Interviewer: The target is a phage tail protein, with this sequence: MAGKQILTNCKIVVDGVDFTNHASSVEITASKDEVDTTSFDGAGRERKAGLQDNSFTINFQQDFDANEVDATLFPLWNNATEFTVAVRPVDAAISATNPEYSGTCILLEYTPLAGSVGDLSETEVTFPVQRGTFTRATS

The starting minibinder is: SKEEIELLERMIREWRKALKKVKENADAEEEQEVELPNWQGEMITIKFKGAKIADQIMIVLKHKIRKGEKVLKKLKKELAENN

A model of the two together, with the target as the first chain:
């Protein structure tokens, strides 16, 4: 298995804030819309070739300290602000083997408290990417 | 469990209903609302106006449906194997 990657410490940046040490999981979705071909109007919007659904799903280890998870995410949700999300497989320089995926996102849903009493508090967030802004950088 | 399966089935139905509503109102010139369950099954309301944000809401809903259906299939298989 050449080039295997073990996810131990992904670099994660949300709105310029580094949360590398505050995430338990990250998922990057780059999928195409499964548009069927059953349109009957022949000129409608149903056949948007190249439409891509991009998102970042991050399970944050919740932290209510200043400049940490909640202090960053709540204003983004409350003010409906556009911001950049960027993720690298490893917390190291961008390269052909450590690409950075990024995009312009909004925060539509934020659950600041989730989980059972006595457990580590985590909050899962899905950041939908604005069409045309999803980027893969290798340098 | 059987209770988890029933809850997730309801959530998927609600996500599909919300997806249809957002799609139908993506070009509306007035602010729209859509209700959808979060991962805990709690109903939330999202307000939106314009195709740009409607597209992003649809991305979230499609993601929830795909992930929810994968989890549902796994739960149903595990329930059958434990009987």
């Amino acid at each position: 298995m050449a080039g295997k990657q073990i996810l131990t410490n992904c670099k994660i940046v949300v709105d310029g804030v580094d949360f590398t040490n505050h995430a338990s999981s990250v998922e990057i979705t780059a999928s195409k819309d499964e548009v069927d071909t059953t349109s009957f109007d022949g000129a409608g919007r149903e056949r948007k070739a190249g439409l891509q659904d991009n998102s970042f799903t991050i399970n944050f280890q919740q932290d209510f300290d200043a400049n940490e998870v909640d202090a960053t995410l709540f204003p983004l949700w409350n003010n409906a602000t556009e911001f950049t999300v960027a993720v690298r497989p490893v917390d190291a320089a961008i390269s052909a083997t450590n690409p950075e995926y990024s995009g312009t996102c909004i925060l539509l849903e934020y659950t600041p408290l989730a989980g059972s009493v006595g457990d580590l508090s985590e909050t899962e967030v899905t950041f939908p990417v604005q069409r045309g802004t999803f980027t893969r950088a290798t340098s | 469990s059987k209770e988890e399966i029933e809850l997730l089935e309801r959530m998927i139905r609600e996500w599909r209903k919300a997806l249809k509503k957002v799609k139908e109102n993506a070009d509306a010139e007035e602010e729209q609302e859509v209700e959808l369950p979060n991962w805990q099954g709690e109903m939330i309301t999202i307000k939106f106006k314009g195709a740009k944000i409607a597209d992003q809401i649809m991305i979230v809903l499609k993601h929830k449906i795909r992930k929810g259906e994968k989890v549902l299939k796994k739960l149903k298989k595990e329930l059958a194997e434990n009987n």

Designer: Every structure and outcome here is computed, and nothing is measured.

Interviewer: The first mutant changes binder Gln40 to Met. Is that beneficial, detrimental or neutral?

Designer: Neutral, by prediction. Gln40 sits in a loop and only grazes target Thr111 and Ala114. Met grazes just Thr111, so neither engages much. The starting design remains the parent, the best design so far, on which each mutant is built.

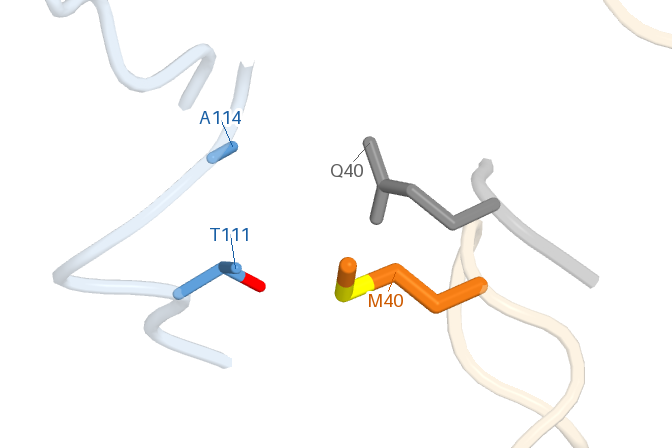
Binder Gln40 to Met near target Thr111 and Ala114, with the old side chain gray, the new one orange and target residues blue. Throughout, dashed lines are the polar contacts of just the one model drawn; only those that persist from model to model count as bonds in the text.

Interviewer: Does binder Gln40 to Tyr improve recognition of the target?

Designer: Yes, predicted recognition improves. Tyr rests against target Thr111 and Ala114 and hydrogen-bonds to the Glu124 backbone, while binder Asn38 gains a hydrogen bond to Thr111. A ring with a polar tip seems to suit this patch, although binder Ile53 and Gln56 give up some contacts. This becomes the parent.

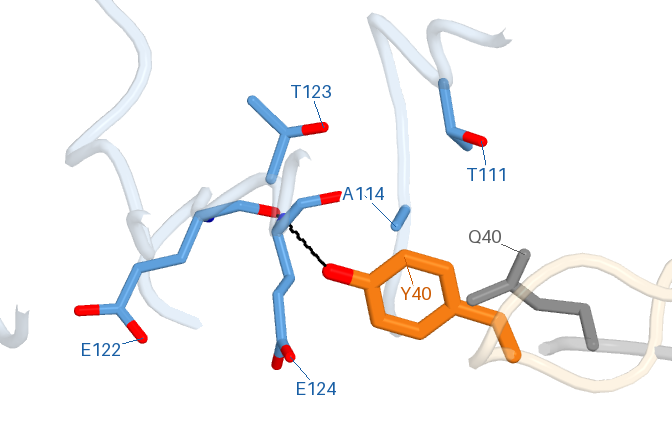
Binder Gln40 to Tyr, with target Thr111, Ala114 and Glu124.

Interviewer: True or false: with Ile46 to Gln and Lys64 to Arg, the binder holds less tightly than the parent.

Designer: True, far less tightly in the prediction. Position 46, on the second strand, loses most of its contact with target Leu108. Arg64, on the second helix, keeps the salt bridge to target Glu109. Elsewhere, the binder's Asn38 loses its hydrogen bond and Lys67 a salt bridge. Losing a hydrophobic side chain may hurt, but neither change is tested alone.

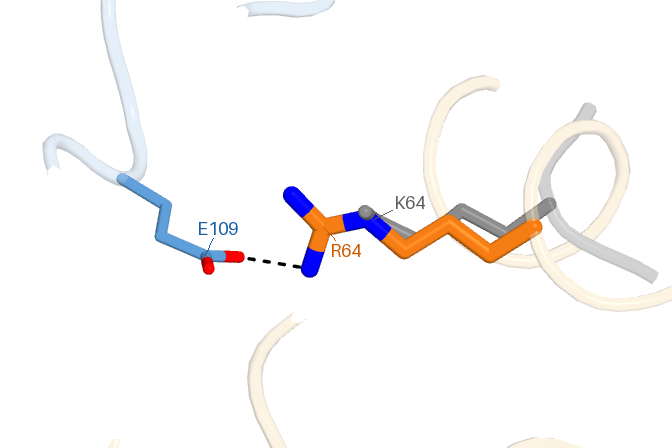
Binder Lys64 to Arg, with target Glu109.

Interviewer: Hypothetically, would Tyr40 to Thr make the binder worse or better?

Designer: Worse, as modelled. Thr makes no lasting target contact, binder Asn38 loses its bond to target Thr111, and the binder shifts. Thr is probably too short to reach the surface the ring covers.

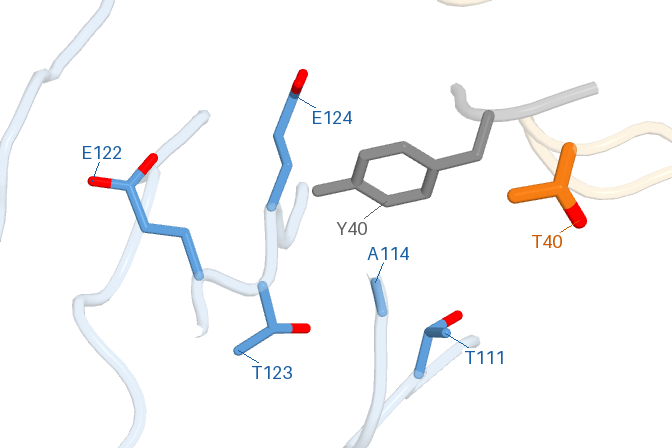
Binder Tyr40 to Thr, with target Thr111, Ala114 and Glu124.

Interviewer: If I pass over binder Asn38 to Ser, do I miss a better design?

Designer: No, predicted binding is about the same, so Asn stays. This first-strand position trades its hydrogen bond to target Thr111 for a glancing contact with Glu109. Either that bond matters little, or new contacts from binder Gln56 compensate.

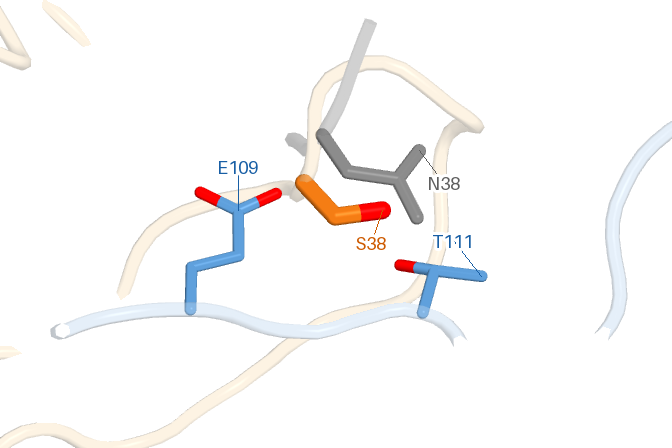
Binder Asn38 to Ser, with target Glu109 and Thr111.

Interviewer: Could Asp55 to Trp give the binder a tighter hold?

Designer: No, a looser hold is predicted. Asp55, on the second helix, forms a salt bridge with target Arg131. Trp lies against that arginine, but the packing apparently cannot replace the charge pairing.

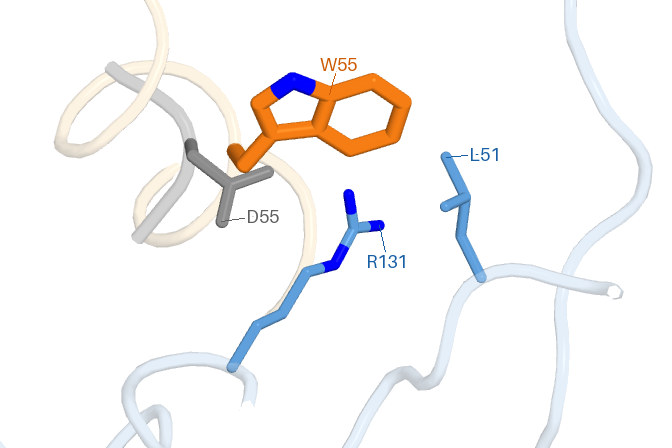
Binder Asp55 to Trp, with target Leu51 and Arg131.

Interviewer: Choose a label for binder Gln56 to Leu: beneficial, detrimental or neutral.

Designer: Beneficial, in the prediction. Gln56, on the second helix, sits against target Ile106 and Pro128. Leu keeps both and adds Gln130, while binder Trp39 settles against target Glu124. A nonpolar side chain plausibly matches the isoleucine and proline better than an amide does. The parent now carries Tyr40 and Leu56.

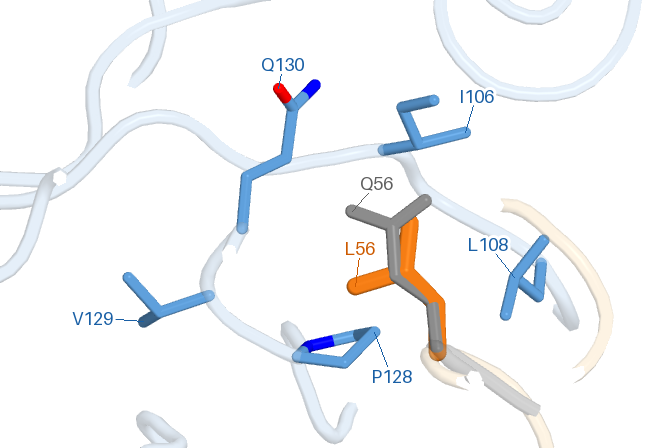
Binder Gln56 to Leu, with target Ile106, Pro128 and Gln130.

Interviewer: Does binder Lys67 to Leu confer improved recognition?

Designer: No, computed recognition worsens. Lys67 reaches from the second helix to form salt bridges with target Glu27 and Glu124. Leu finds no steady partner, suggesting that this acidic spot wants a positive charge.

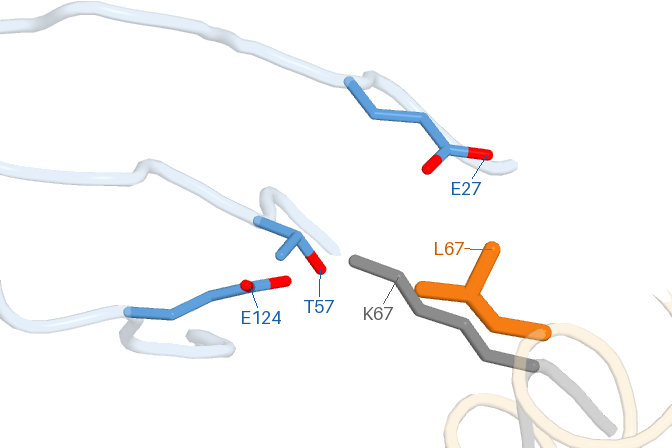
Binder Lys67 to Leu, with target Glu27 and Glu124.

Interviewer: True or false: changing binder Tyr40 to Gln weakens binding relative to the parent.

Designer: True, predicted binding weakens. The original residue only brushes target Thr111, without the ring's packing or its bond to the Glu124 backbone. Binder Asn38 and Trp39 lose contacts too, so Tyr may help position its neighbours.

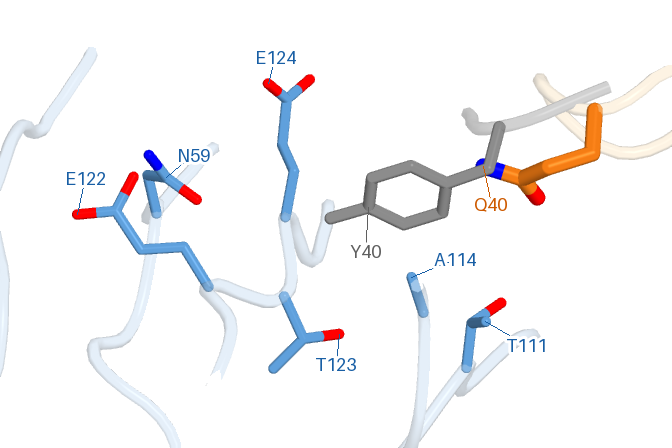
Binder Tyr40 to Gln, with target Thr111, Ala114 and Glu124.

Interviewer: Would Tyr40 to Trp make the binder worse or better?

Designer: Worse, by prediction. Trp spreads over target Thr111, Ala114, Thr123 and Glu124, but lacks the backbone hydrogen bond. I infer that a well-placed hydroxyl is worth more here than a larger ring.

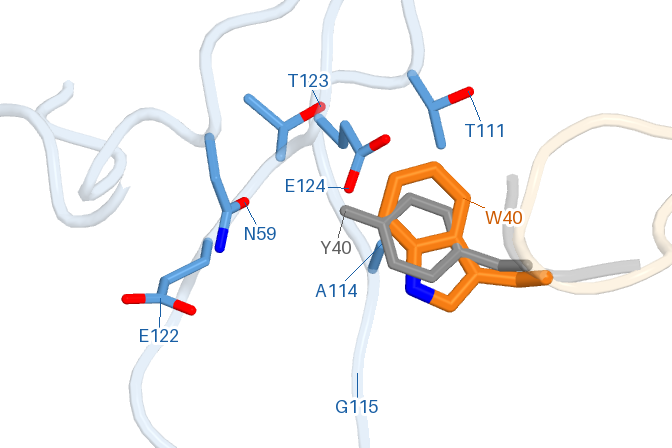
Binder Tyr40 to Trp, with target Thr111, Ala114, Thr123 and Glu124.

Interviewer: Would skipping the mutant with binder Glu6 to Arg and Leu36 to Gln mean missing a better design?

Designer: Yes, keep it; it is predicted to bind better. On the first strand, Leu36 hardly meets target Glu109, whereas Gln hydrogen-bonds to it, as an amide readily does with a carboxylate. Position 6, on the first helix, has no steady target contact either way. Binder His63 gains packing with target Thr29, and binder Ile46 loses it with target Leu108. The new bond is a plausible cause, but the changes aren't separated. Both enter the parent.

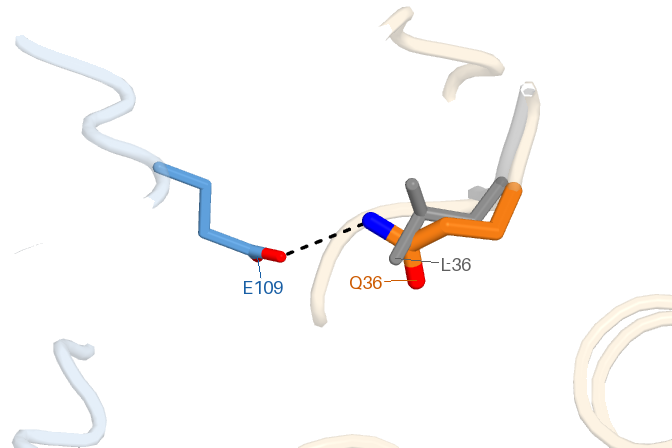
Binder Leu36 to Gln, with target Glu109.

Interviewer: Could Ile59 to Tyr tighten the binder's hold?

Designer: No, the predicted hold is far looser. Ile59, on the second helix, nestles against target Asp53 and Pro128. With Tyr, the binder cannot be placed reliably, so there are no new contacts to interpret. The ring may simply be too bulky.

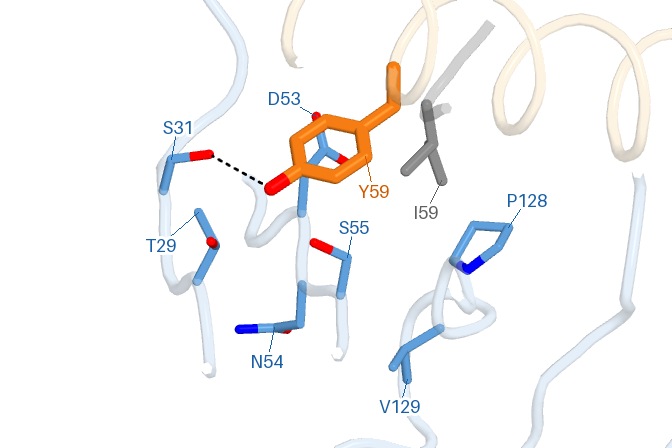
Binder Ile59 to Tyr, with target Asp53 and Pro128.

Interviewer: How would you label binder Tyr40 to Phe together with Ile59 to Val: beneficial, detrimental or neutral?

Designer: Strongly detrimental, as computed. Phe keeps only target Ala114, losing Thr111 and the bond to the Glu124 backbone. Val still meets target Asp53 and Pro128, while binder Trp39, Ile44 and His63 lose contacts. The missing hydroxyl fits the earlier pattern, but the smaller Val could contribute too.

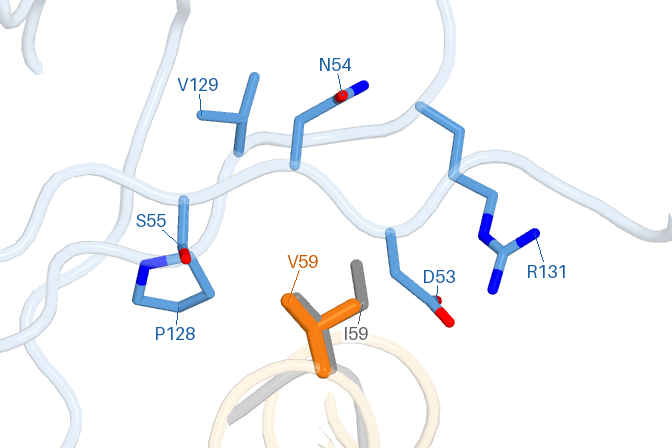
Binder Ile59 to Val, with target Asp53 and Pro128.

Interviewer: Do binder Val60 to Gln and Lys62 to Tyr together improve recognition?

Designer: No, predicted recognition worsens greatly. Both lie on the second helix. Gln60 keeps contact with target Thr126 and Pro128 and adds Leu108, putting a polar group in fairly nonpolar surroundings. Tyr62 exchanges salt bridges with target Asp33 and Asp53 for faint contacts, and binder Gln36 loses its hydrogen bond. Either change, or both, could be responsible.

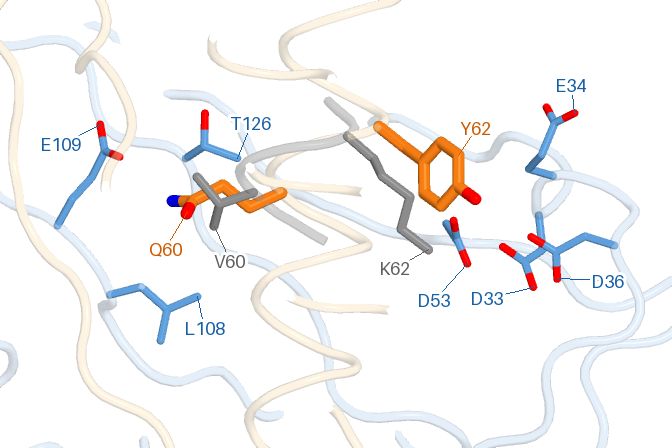
Binder Val60 to Gln and Lys62 to Tyr, with target Asp33, Asp53, Leu108 and Thr126.

Interviewer: True or false: the mutant with binder Gln36 to Tyr and Tyr40 to Asn binds less tightly than the parent.

Designer: True, and the predicted loss is large. Tyr36 still hydrogen-bonds to target Glu109, but Asn40 merely skims target Thr111, and binder Asn38 and Trp39 lose their contacts. The disengaged loop is a likely cause, though the effect of position 36 isn't isolated.

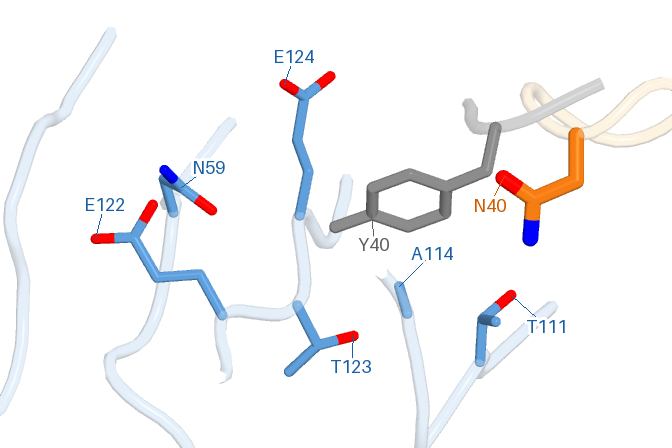
Binder Tyr40 to Asn, with target Thr111, Ala114 and Glu124.

Interviewer: Hypothetically, is the binder worse or better with Lys62 to Arg?

Designer: Neither, by prediction, so Lys stays. Arg keeps the salt bridge to target Asp53 but not the one to Asp33, and both side chains sit near the like charge of target Arg131. Pairing with Asp53 may be enough.

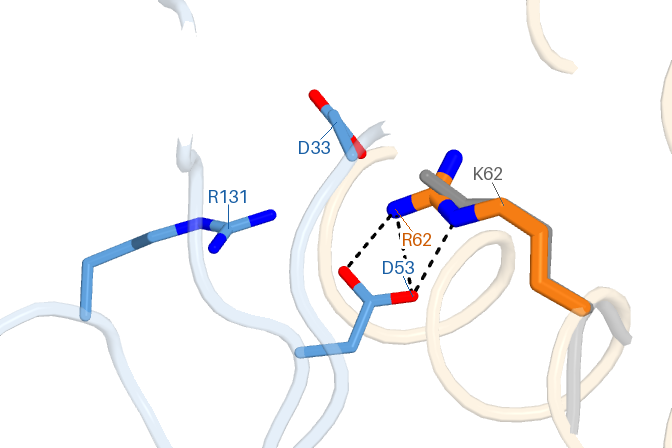
Binder Lys62 to Arg, with target Asp33, Asp53 and Arg131.

Interviewer: If I leave out binder Lys64 to Phe, am I missing a better design?

Designer: No, drop it; predicted binding declines. The salt bridge to target Glu109 gives way to light contact with Glu109 and Thr126, and binder Gln36 and Trp39 lose their hydrogen bonds. An uncharged ring seems a poor partner for that glutamate.

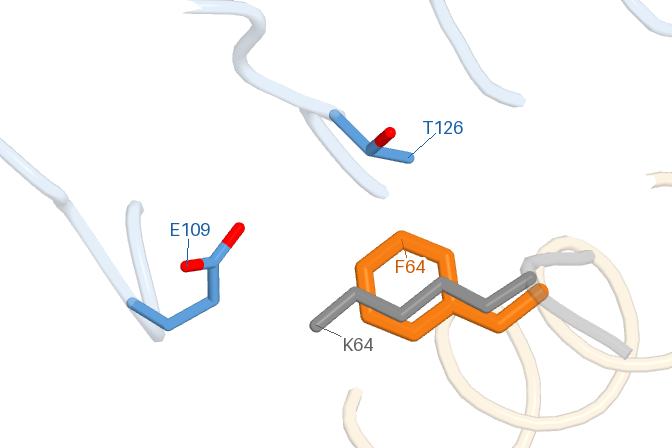
Binder Lys64 to Phe, with target Glu109 and Thr126.

Interviewer: Could Trp39 to Arg give the binder a tighter grip?

Designer: No, the modelled grip is looser. In the loop, Trp39 leans on target Glu124 and hydrogen-bonds to Thr126. Arg keeps the packing and adds a salt bridge to Glu124, but the Thr126 bond goes, as do the hydrogen bonds from binder Asn38 and Tyr40. The charge pair apparently doesn't repay those losses.

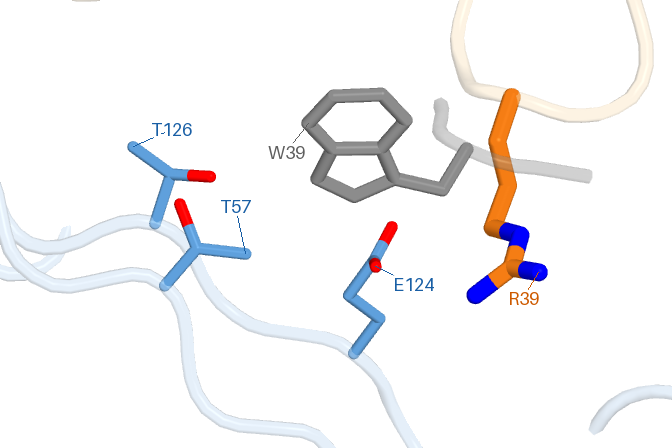
Binder Trp39 to Arg, with target Glu124 and Thr126.

Interviewer: Which label fits binder Trp39 to Tyr: beneficial, detrimental or neutral?

Designer: Neutral, as predicted, so Trp stays. Tyr also rests on target Glu124 and hydrogen-bonds to Thr126, suggesting that either ring, with its polar group, can fill this role.

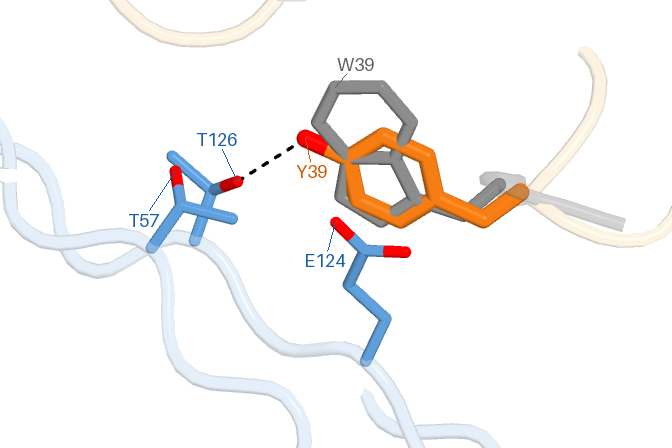
Binder Trp39 to Tyr, with target Glu124 and Thr126.

Interviewer: Which design is best overall?

Designer: The binder carrying Glu6 to Arg, Leu36 to Gln, Gln40 to Tyr and Gln56 to Leu. It is predicted to bind far better than the start, and its interface is modelled with confidence.

Its sequence is: SKEEIRLLERMIREWRKALKKVKENADAEEEQEVEQPNWYGEMITIKFKGAKIADLIMIVLKHKIRKGEKVLKKLKKELAENN

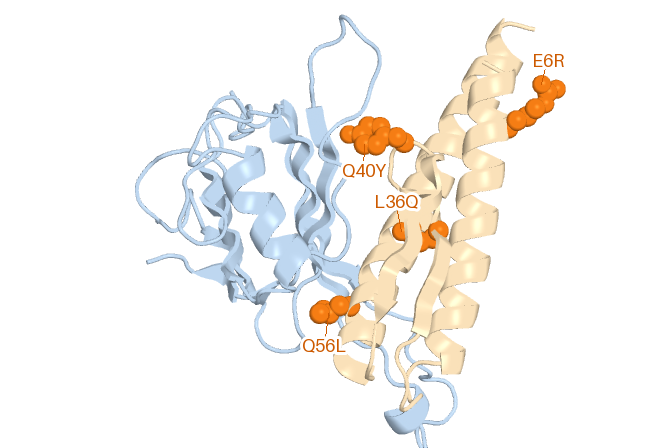
The whole final complex, with the target pale blue, the binder pale orange and side chains that differ from the start as orange spheres.

Interviewer: What does this target want from a binder?

Designer: The predictions favor a helix with a nonpolar centre and charged edges. Binder Leu56, Ile57, Ile59 and Val60 cover the patch around target Ile106, Leu108 and Pro128. Around them, binder Lys62, Lys64 and Lys67 pair with target Asp53, Glu109 and Glu27 respectively, and binder Asp55 pairs with target Arg131. Arg serves about as well at 62. Binder Lys52, His63 and Arg66 add polar contacts, though no mutant probes them.

In the binder's loop, they favor Tyr40, which both packs and bonds to the target backbone, beside Trp or Tyr at 39. Binder Gln36 offers a hydrogen bond to target Glu109, although its benefit is seen only alongside binder Arg6.

They argue against a bulky ring at binder position 59, replacing Tyr40, putting Arg at 39, and swapping salt-bridging residues for hydrophobic ones.